The target is inorganic diphosphatase from Bacillales: MGKVLVFGHKSPDTDAICSAIAFADLKKQLGEDVEAVRLGDLNGETEYVLNHFGVAVPRLVKTVANEVPAVYLVDHNERAQSADDIEDVEVLSVVDHHRIANFETKAPLFYRAEPVGCTATIINKLYKEAAPRF

Our starting nanobody, numbered sequentially along the chain, is: QVQLVESGGGVVQPGRSLRLSCAASGFTISGQSSGWYRQAPGKQRELVARIKYDDSDINYADSVKGRFTISRDNSKNTMYLQMNSLKPEDTAVYYCAAVNRLDYFNAKFYWGQGTQVTVSS

Predicted complex (target, then binder):
């Protein structure tokens, strides 16, 4: 079974980082091999939060197609906000609360979009929905 | 049990051709995203060719465009890579990979064990 990456947008905020970490954990509990990565440096708030809770900082990447054939997106959907080579990998799912723009696929995918204050709220709902599977 | 098995590698002279096969078992490769990757000694793994859900959505690495062709034979549950005009730079272990979608939310990605291609004079 091959690895998949999950990540938030470039110039990530706390929601982008924590949503990637939480989504990777959810997928691991479902038996998928998923690693959370980041597309940019942490801001001071995010560094504090991760250090305070003893959570490892996700590995920094700029490109993904050299490592994996597929990815998950959290907290963004637009190409300009994503990995430089995002068009070279398959996007398996998107979980996001931003407007949908400049995003298209040739096949259906799991796309969860909710007009809420952060992506982490949506991921909490996904945990609850997945709980009977555990 | 899902399994991908590559075959068709070997040692060939520059300018010759090889055809790689990737036999899938435990799921149907038709309608799935799948592809070929390669890793040369001391290099990172790189995409060679990808075929997405329908056979018209194909992506090639620039270094192989015009020389390599990816295809699938759904009756044999097998994906192929036709490699023409081989160059020494094509020397690598070639891996196939495919998605197995279990449902809308749960999918798994699988790699084969690889087959060696060596192009030398």
């Amino acid at each position: 079974m091959g690895k998949v990456l999950v990540f938030g947008h470039k110039s990530p905020d706390t929601d982008a980082i924590c949503s990637a970490i939480a989504f990777a954990d959810l997928k691991k509990q479902l038996g998928e091999d998923v690693e959370a990565v980041r597309l940019g440096d942490l801001n001071g708030e995010t560094e504090y939060v991760l250090n305070h809770f003893g959570v490892a900082v996700p590995r920094l990447v700029k490109t993904v197609a050299n490592e994996v054939p597929a990815v998950y997106l959290v907290d963004h959907n637009e190409r300009a906000q994503s990995a430089d080579d995002i068009e070279d990998v398959e996007v398996l799912s998107v979980v996001d609360h931003h407007r949908i723009a400049n995003f298209e696929t040739k096949a259906p995918l799991f796309y969860r979009a909710e007009p809420v204050g952060c992506t982490a709220t949506i991921i909490n709902k996904l945990y609850k929905e997945a709980a009977p599977r555990f | 049990q899902v399994q991908l098995v590559e075959s068709g590698g070997g040692v060939v002279q520059p300018g010759r051709s090889l055809r790689l096969s990737c036999a899938a078992s435990g799921f149907t490769i038709s309608g799935q995203s799948s592809g070929w990757y390669r890793q040369a000694p001391g290099k990172q793994r790189e995409l060679v060719a990808r075929i997405k859900y329908d056979d018209s959505d194909i992506n090639y690495a620039d270094s192989v465009k015009g020389r390599f062709t990816i295809s699938r034979d759904n009756s044999k549950n097998t994906m192929y890579l036709q490699m023409n005009s081989l160059k020494p730079e094509d020397t690598a272990v070639y891996y196939c990979a495919a998605v197995n979608r279990l449902d809308y939310f749960n999918a798994k990605f699988y790699w084969g064990q690889g087959t060696q291609v060596t192009v030398s004079s």

Every structure and binding effect here is computed rather than measured, and may be mistaken.

## Phe105 to Ser

We begin in the binder's CDR3, with Phe105 to Ser. The ring nestles among target Phe23, Leu26, Lys27, Leu30, Phe110 and Leu126, and the backbone hydrogen-bonds to Lys27.

The predicted consequence is greatly weakened binding, so the start remains our incumbent, the best design so far. No reliable pose emerges, probably because a small polar serine cannot fill this hydrophobic pocket.

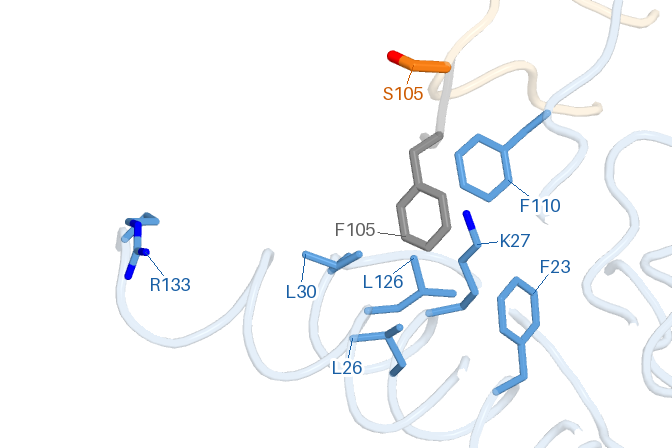
Phe105 (gray) to Ser (orange), with target residues in blue, including Phe23, Leu26, Leu30 and Phe110. Each close-up shows one of several predicted models, with close polar atoms joined by dashes; the description keeps to bonds found in a majority of the models.

## Arg50 to Ser, Tyr53 to Phe

In CDR2, Arg50 touches target Pro69 and Val89 and hydrogen-bonds to the Asp88 backbone. Binder Tyr53 hydrogen-bonds to target Glu90 and touches target Ala107.

This mutant is predicted to bind about as well as the incumbent, which stays. Ser50 has no lasting contact and Phe53 keeps only target Ala107, suggesting that the lost contacts matter little here.

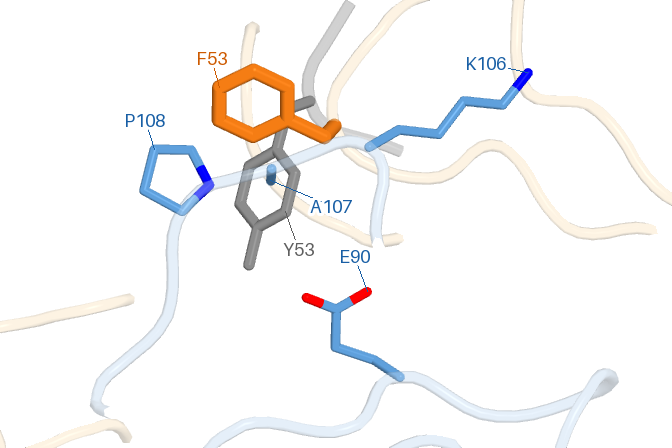
Tyr53 to Phe, beside target Glu90 and Ala107.

## Lys108 to Tyr

Back in CDR3, Lys108 rests against target Met1.

According to the prediction, tyrosine makes the binder worse at holding the target, so we keep lysine. The pose is uncertain, and the contacts offer no clear explanation.

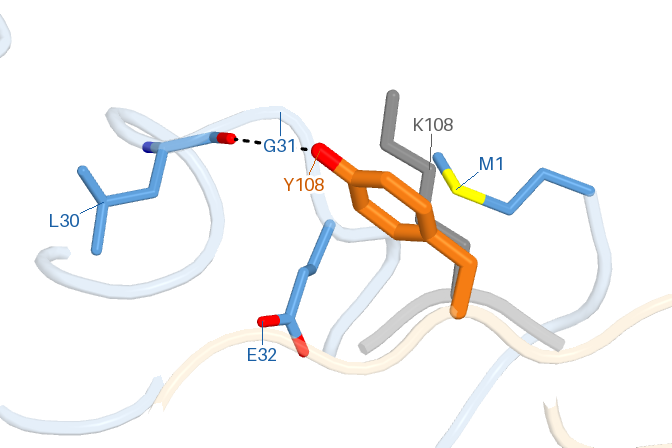
Lys108 to Tyr, near target Met1 and Glu32.

## Tyr53 to Ser, Ser56 to Asp

Both positions lie in CDR2. Tyr53 contacts target Glu90 and Ala107, while Ser56 has no regular partner.

Here we get a predicted affinity gain, and both mutations enter the incumbent. Ser53 hydrogen-bonds to target Glu90 through backbone and side chain, Asp56 grazes target Lys106, and binder Phe109 picks up target Lys3. The extra hydrogen bond or the charge pairing may help, but we cannot separate them.

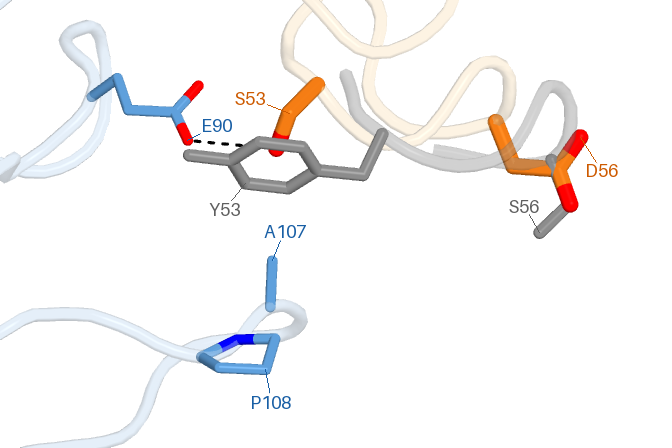
Tyr53 to Ser and Ser56 to Asp, with target Glu90, Ala107 and Pro108.

## Arg101 to Leu, Ala107 to Ile

In CDR3, Arg101 forms a salt bridge with target Glu90, and the binder's Ala107 backbone hydrogen-bonds to target Glu32.

The computed consequence is much weaker binding, and we keep neither mutation. No dependable pose remains. Losing the charge pair, crowding by isoleucine, or both could be responsible.

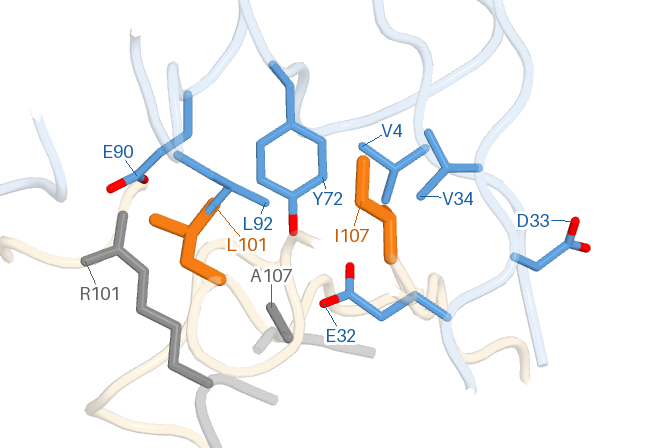
Arg101 to Leu and Ala107 to Ile, overlaid on the incumbent's pose near target Glu32 and Glu90.

## Gly31 to Ser, Asn106 to Arg

Gly31, in CDR1, makes no consistent contact. Asn106, in CDR3, hydrogen-bonds to target Glu32 and Arg133.

We expect about as good a binder as the incumbent, which stays. Ser31 remains unengaged, Arg106 brushes target Lys27, Leu30 and Glu32, and binder Arg50 gains contact with target Val89. These contacts may offset the lost hydrogen bonds.

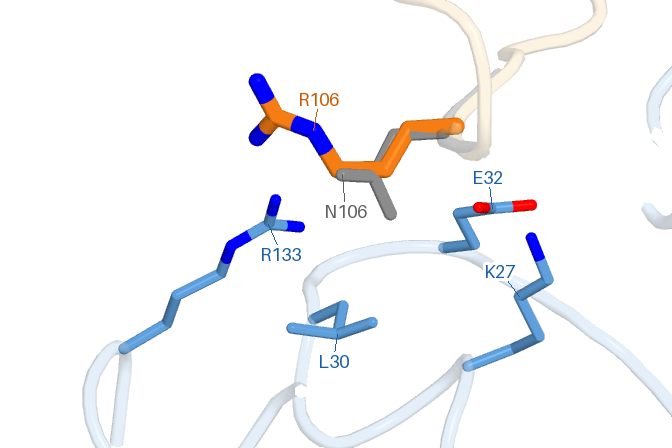
Asn106 to Arg, among target Lys27, Leu30, Glu32 and Arg133.

## Ser33 to Lys

Now consider Ser33 in CDR1, which sits against target Glu90.

By prediction, lysine makes the binder far worse at holding the target, so serine stays. There is no convincing pose. Despite the neighbouring negative charge, there may be too little room for a long side chain.

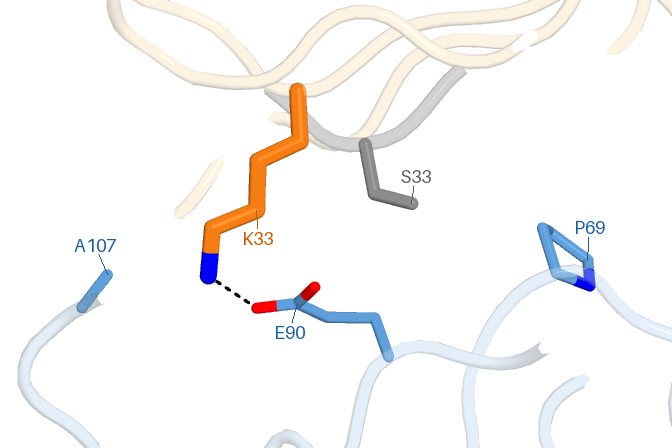
Ser33 to Lys, beside target Pro69 and Glu90.

## Asn106 to Pro

This mutation replaces the CDR3 amide that hydrogen-bonds to target Glu32 and Arg133.

The result is a large loss of predicted affinity, and the incumbent stands. The mutant cannot be placed reliably. Proline restricts the backbone and removes its amide hydrogen, which could distort the loop.

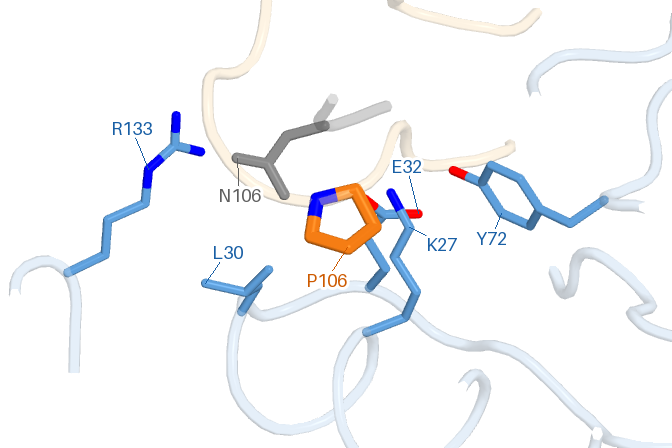
Asn106 to Pro, overlaid on the incumbent's pose near target Leu30, Glu32 and Arg133.

## Asn106 to Lys

The same asparagine, bonded to target Glu32 and Arg133, now becomes lysine.

The predicted consequence is roughly preserved binding, leaving the incumbent unchanged. The new lysine hydrogen-bonds to the target's Leu30 backbone and lies against Glu32, while framework Leu47 gains contacts with target Ala65 and Asn66. Apparently one set of contacts substitutes for another.

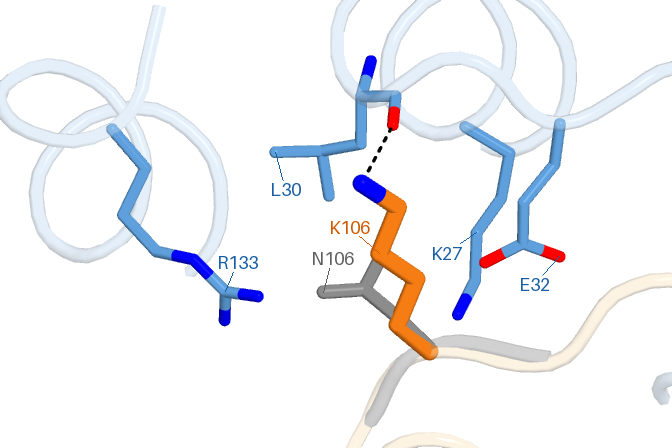
Asn106 to Lys, with target Leu30 and Glu32.

## Asn106 to Gly

Here we remove the side chain that reaches target Glu32 and Arg133 altogether.

This mutant is modelled as a far worse binder than the incumbent, and we set it aside. No trustworthy pose appears. Since arginine and lysine manage without asparagine's hydrogen bonds, excess loop flexibility is a likelier cause than their loss.

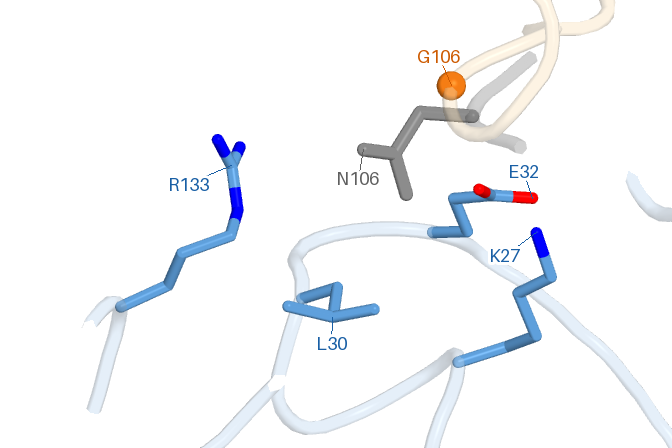
Asn106 to Gly, near target Glu32 and Arg133.

## Ser33 to Arg, Tyr104 to Gly

Ser33 in CDR1 touches target Glu90, and Tyr104 in CDR3 leans on target Phe110.

The prediction says this pair holds the target far less well, so neither is kept. The pose is unresolved. Arginine may crowd position 33, as suspected for lysine, but glycine also removes an aromatic contact and could loosen CDR3.

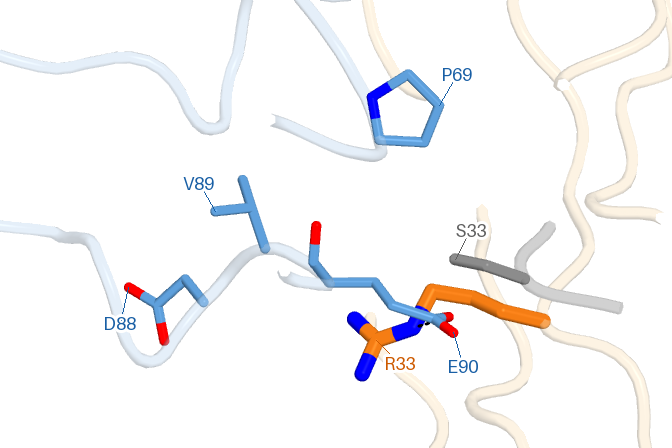
Ser33 to Arg, with target Pro69, Asp88, Val89 and Glu90.

## Phe109 to Val

Phe109 in CDR3 shares a backbone-to-backbone hydrogen bond with target Gly2 and touches Gly2, Lys3 and Pro69.

Predicted affinity rises sharply, and this mutant becomes the incumbent. Val109 keeps the hydrogen bond and contacts target Gly2, Val4 and Pro69. Framework Arg45 now bonds to the target's Glu67 backbone, and binder Ala107 meets target Leu92. A compact, branched side chain may let the surfaces settle closer.

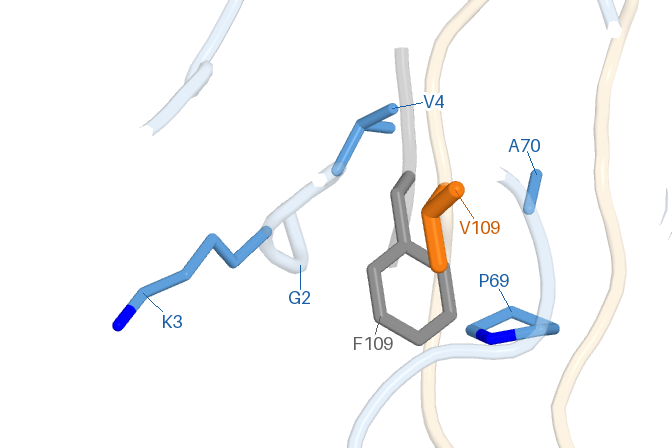
Phe109 to Val, beside target Gly2, Val4 and Pro69.

## Lys52 to Asp, Phe105 to Arg

Lys52 in CDR2 hydrogen-bonds to the target's Val89 backbone, while Phe105 in CDR3 fills the hydrophobic pocket.

The expected consequence is weakened binding, so we keep neither. Asp52 forms a salt bridge with target Lys106, but Arg105 finds no stable partner. Binder Ser33 and Tyr37 gain contacts, while binder Asp57, Tyr104 and Ala107 lose some. Vacating the pocket probably outweighs the new bridge, though neither mutation is tested alone.

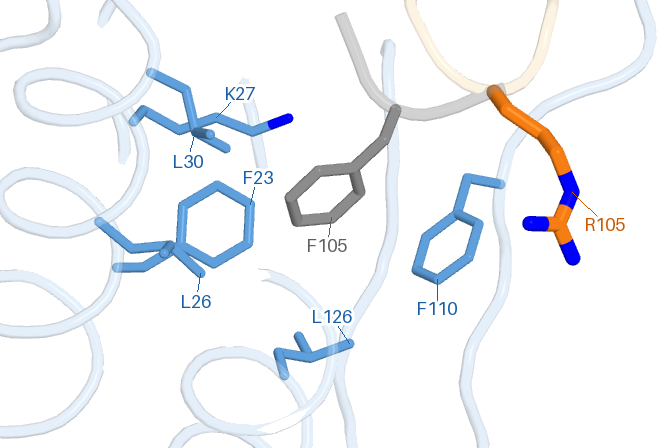
Phe105 to Arg, with target Phe23, Leu26, Phe110 and Leu126.

## Val109 to Arg

Our CDR3 valine sits against target Gly2, Val4 and Pro69.

With arginine, we have a far worse predicted binder than the incumbent, and valine stays. No credible pose results. A long, charged side chain seems ill suited to this largely nonpolar patch.

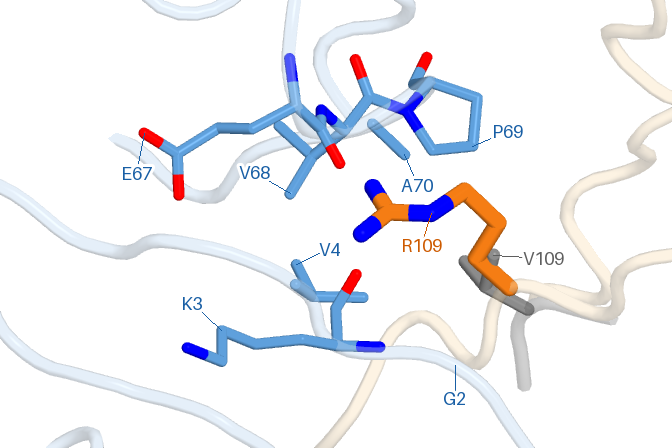
Val109 to Arg, overlaid on the incumbent's pose near target Gly2, Val4 and Pro69.

## Phe105 to Glu

We return to the CDR3 ring surrounded by the target's leucines and phenylalanines.

According to the prediction, glutamate makes the binder much worse at holding on, so phenylalanine stays. Glu105 makes no sustained contact. Binder Ser33, Lys52 and Val99 gain contacts, but binder Asp57 and Ala107 lose theirs. As with serine and arginine, a polar group appears unable to replace the ring.

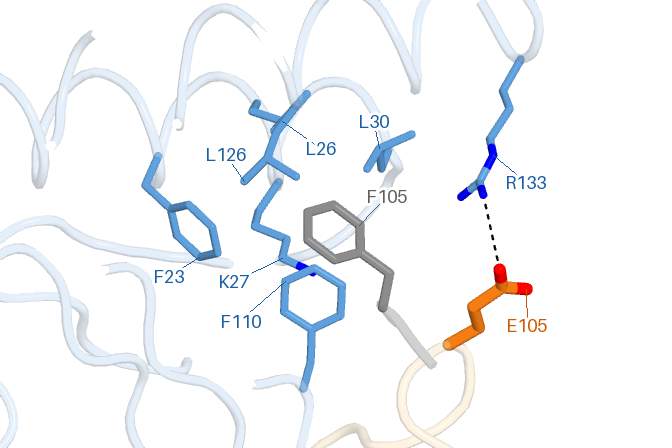
Phe105 to Glu, with target Leu26, Leu30, Phe110 and Leu126.

## Asn106 to Thr

In the current incumbent, CDR3 Asn106 only skims target Lys27, Leu30, Glu32 and Arg133.

Threonine brings a large predicted affinity gain and joins the incumbent. It rests against target Leu30. Binder Lys52 and Ser53 add contacts with target Val89 and Glu90, while binder Tyr110 and Trp111 release target Met1 and Pro69. Threonine's branched side chain may suit the leucine and steady the loop without proline's backbone constraints.

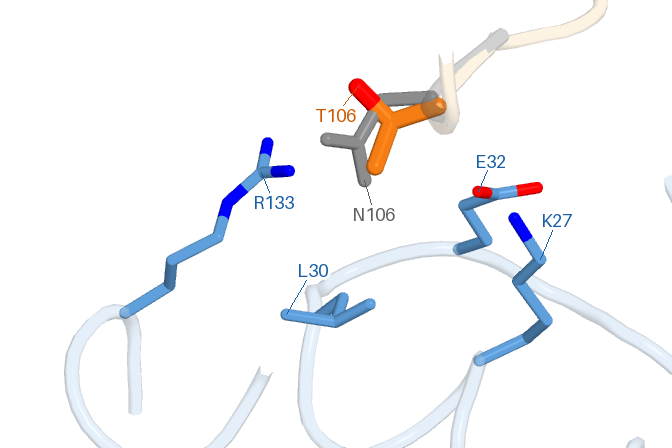
Asn106 to Thr, beside target Lys27, Leu30 and Glu32.

## What the predictions favor

The best design overall carries Tyr53 to Ser, Ser56 to Asp, Asn106 to Thr and Phe109 to Val. It has a confidently modelled interface and is predicted to bind far better than the start.

Its sequence is: QVQLVESGGGVVQPGRSLRLSCAASGFTISGQSSGWYRQAPGKQRELVARIKSDDDDINYADSVKGRFTISRDNSKNTMYLQMNSLKPEDTAVYYCAAVNRLDYFTAKVYWGQGTQVTVSS

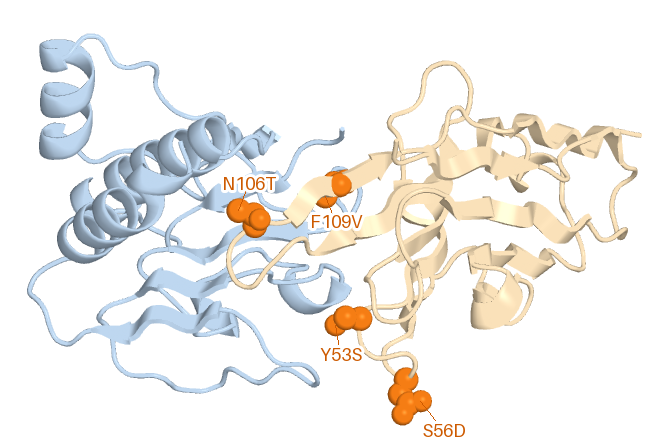
The final complex, with the target pale blue, the binder pale orange and side chains that differ from the start as orange spheres.

So what does this target want? The predictions favor a CDR3 that puts hydrophobic Phe105 into the pocket around target Leu26, Leu30 and Phe110. They prefer compact, branched residues nearby: Thr106 against target Leu30, and Val109 against target Val4 and Pro69.

Polar contacts surround that core. Binder Arg101 and Ser53 engage target Glu90, binder Asp103 pairs with target Arg133, and the CDR3 backbone bonds to target Gly2 and Glu32, although their individual contributions remain untested. In CDR2, Ser53 and Asp56 are favored as a pair.

Finally, the predictions favor keeping binder Ser33 small and retaining Lys108 over tyrosine. They argue against polar or charged residues at 105, glycine or proline at 106, and arginine at 109.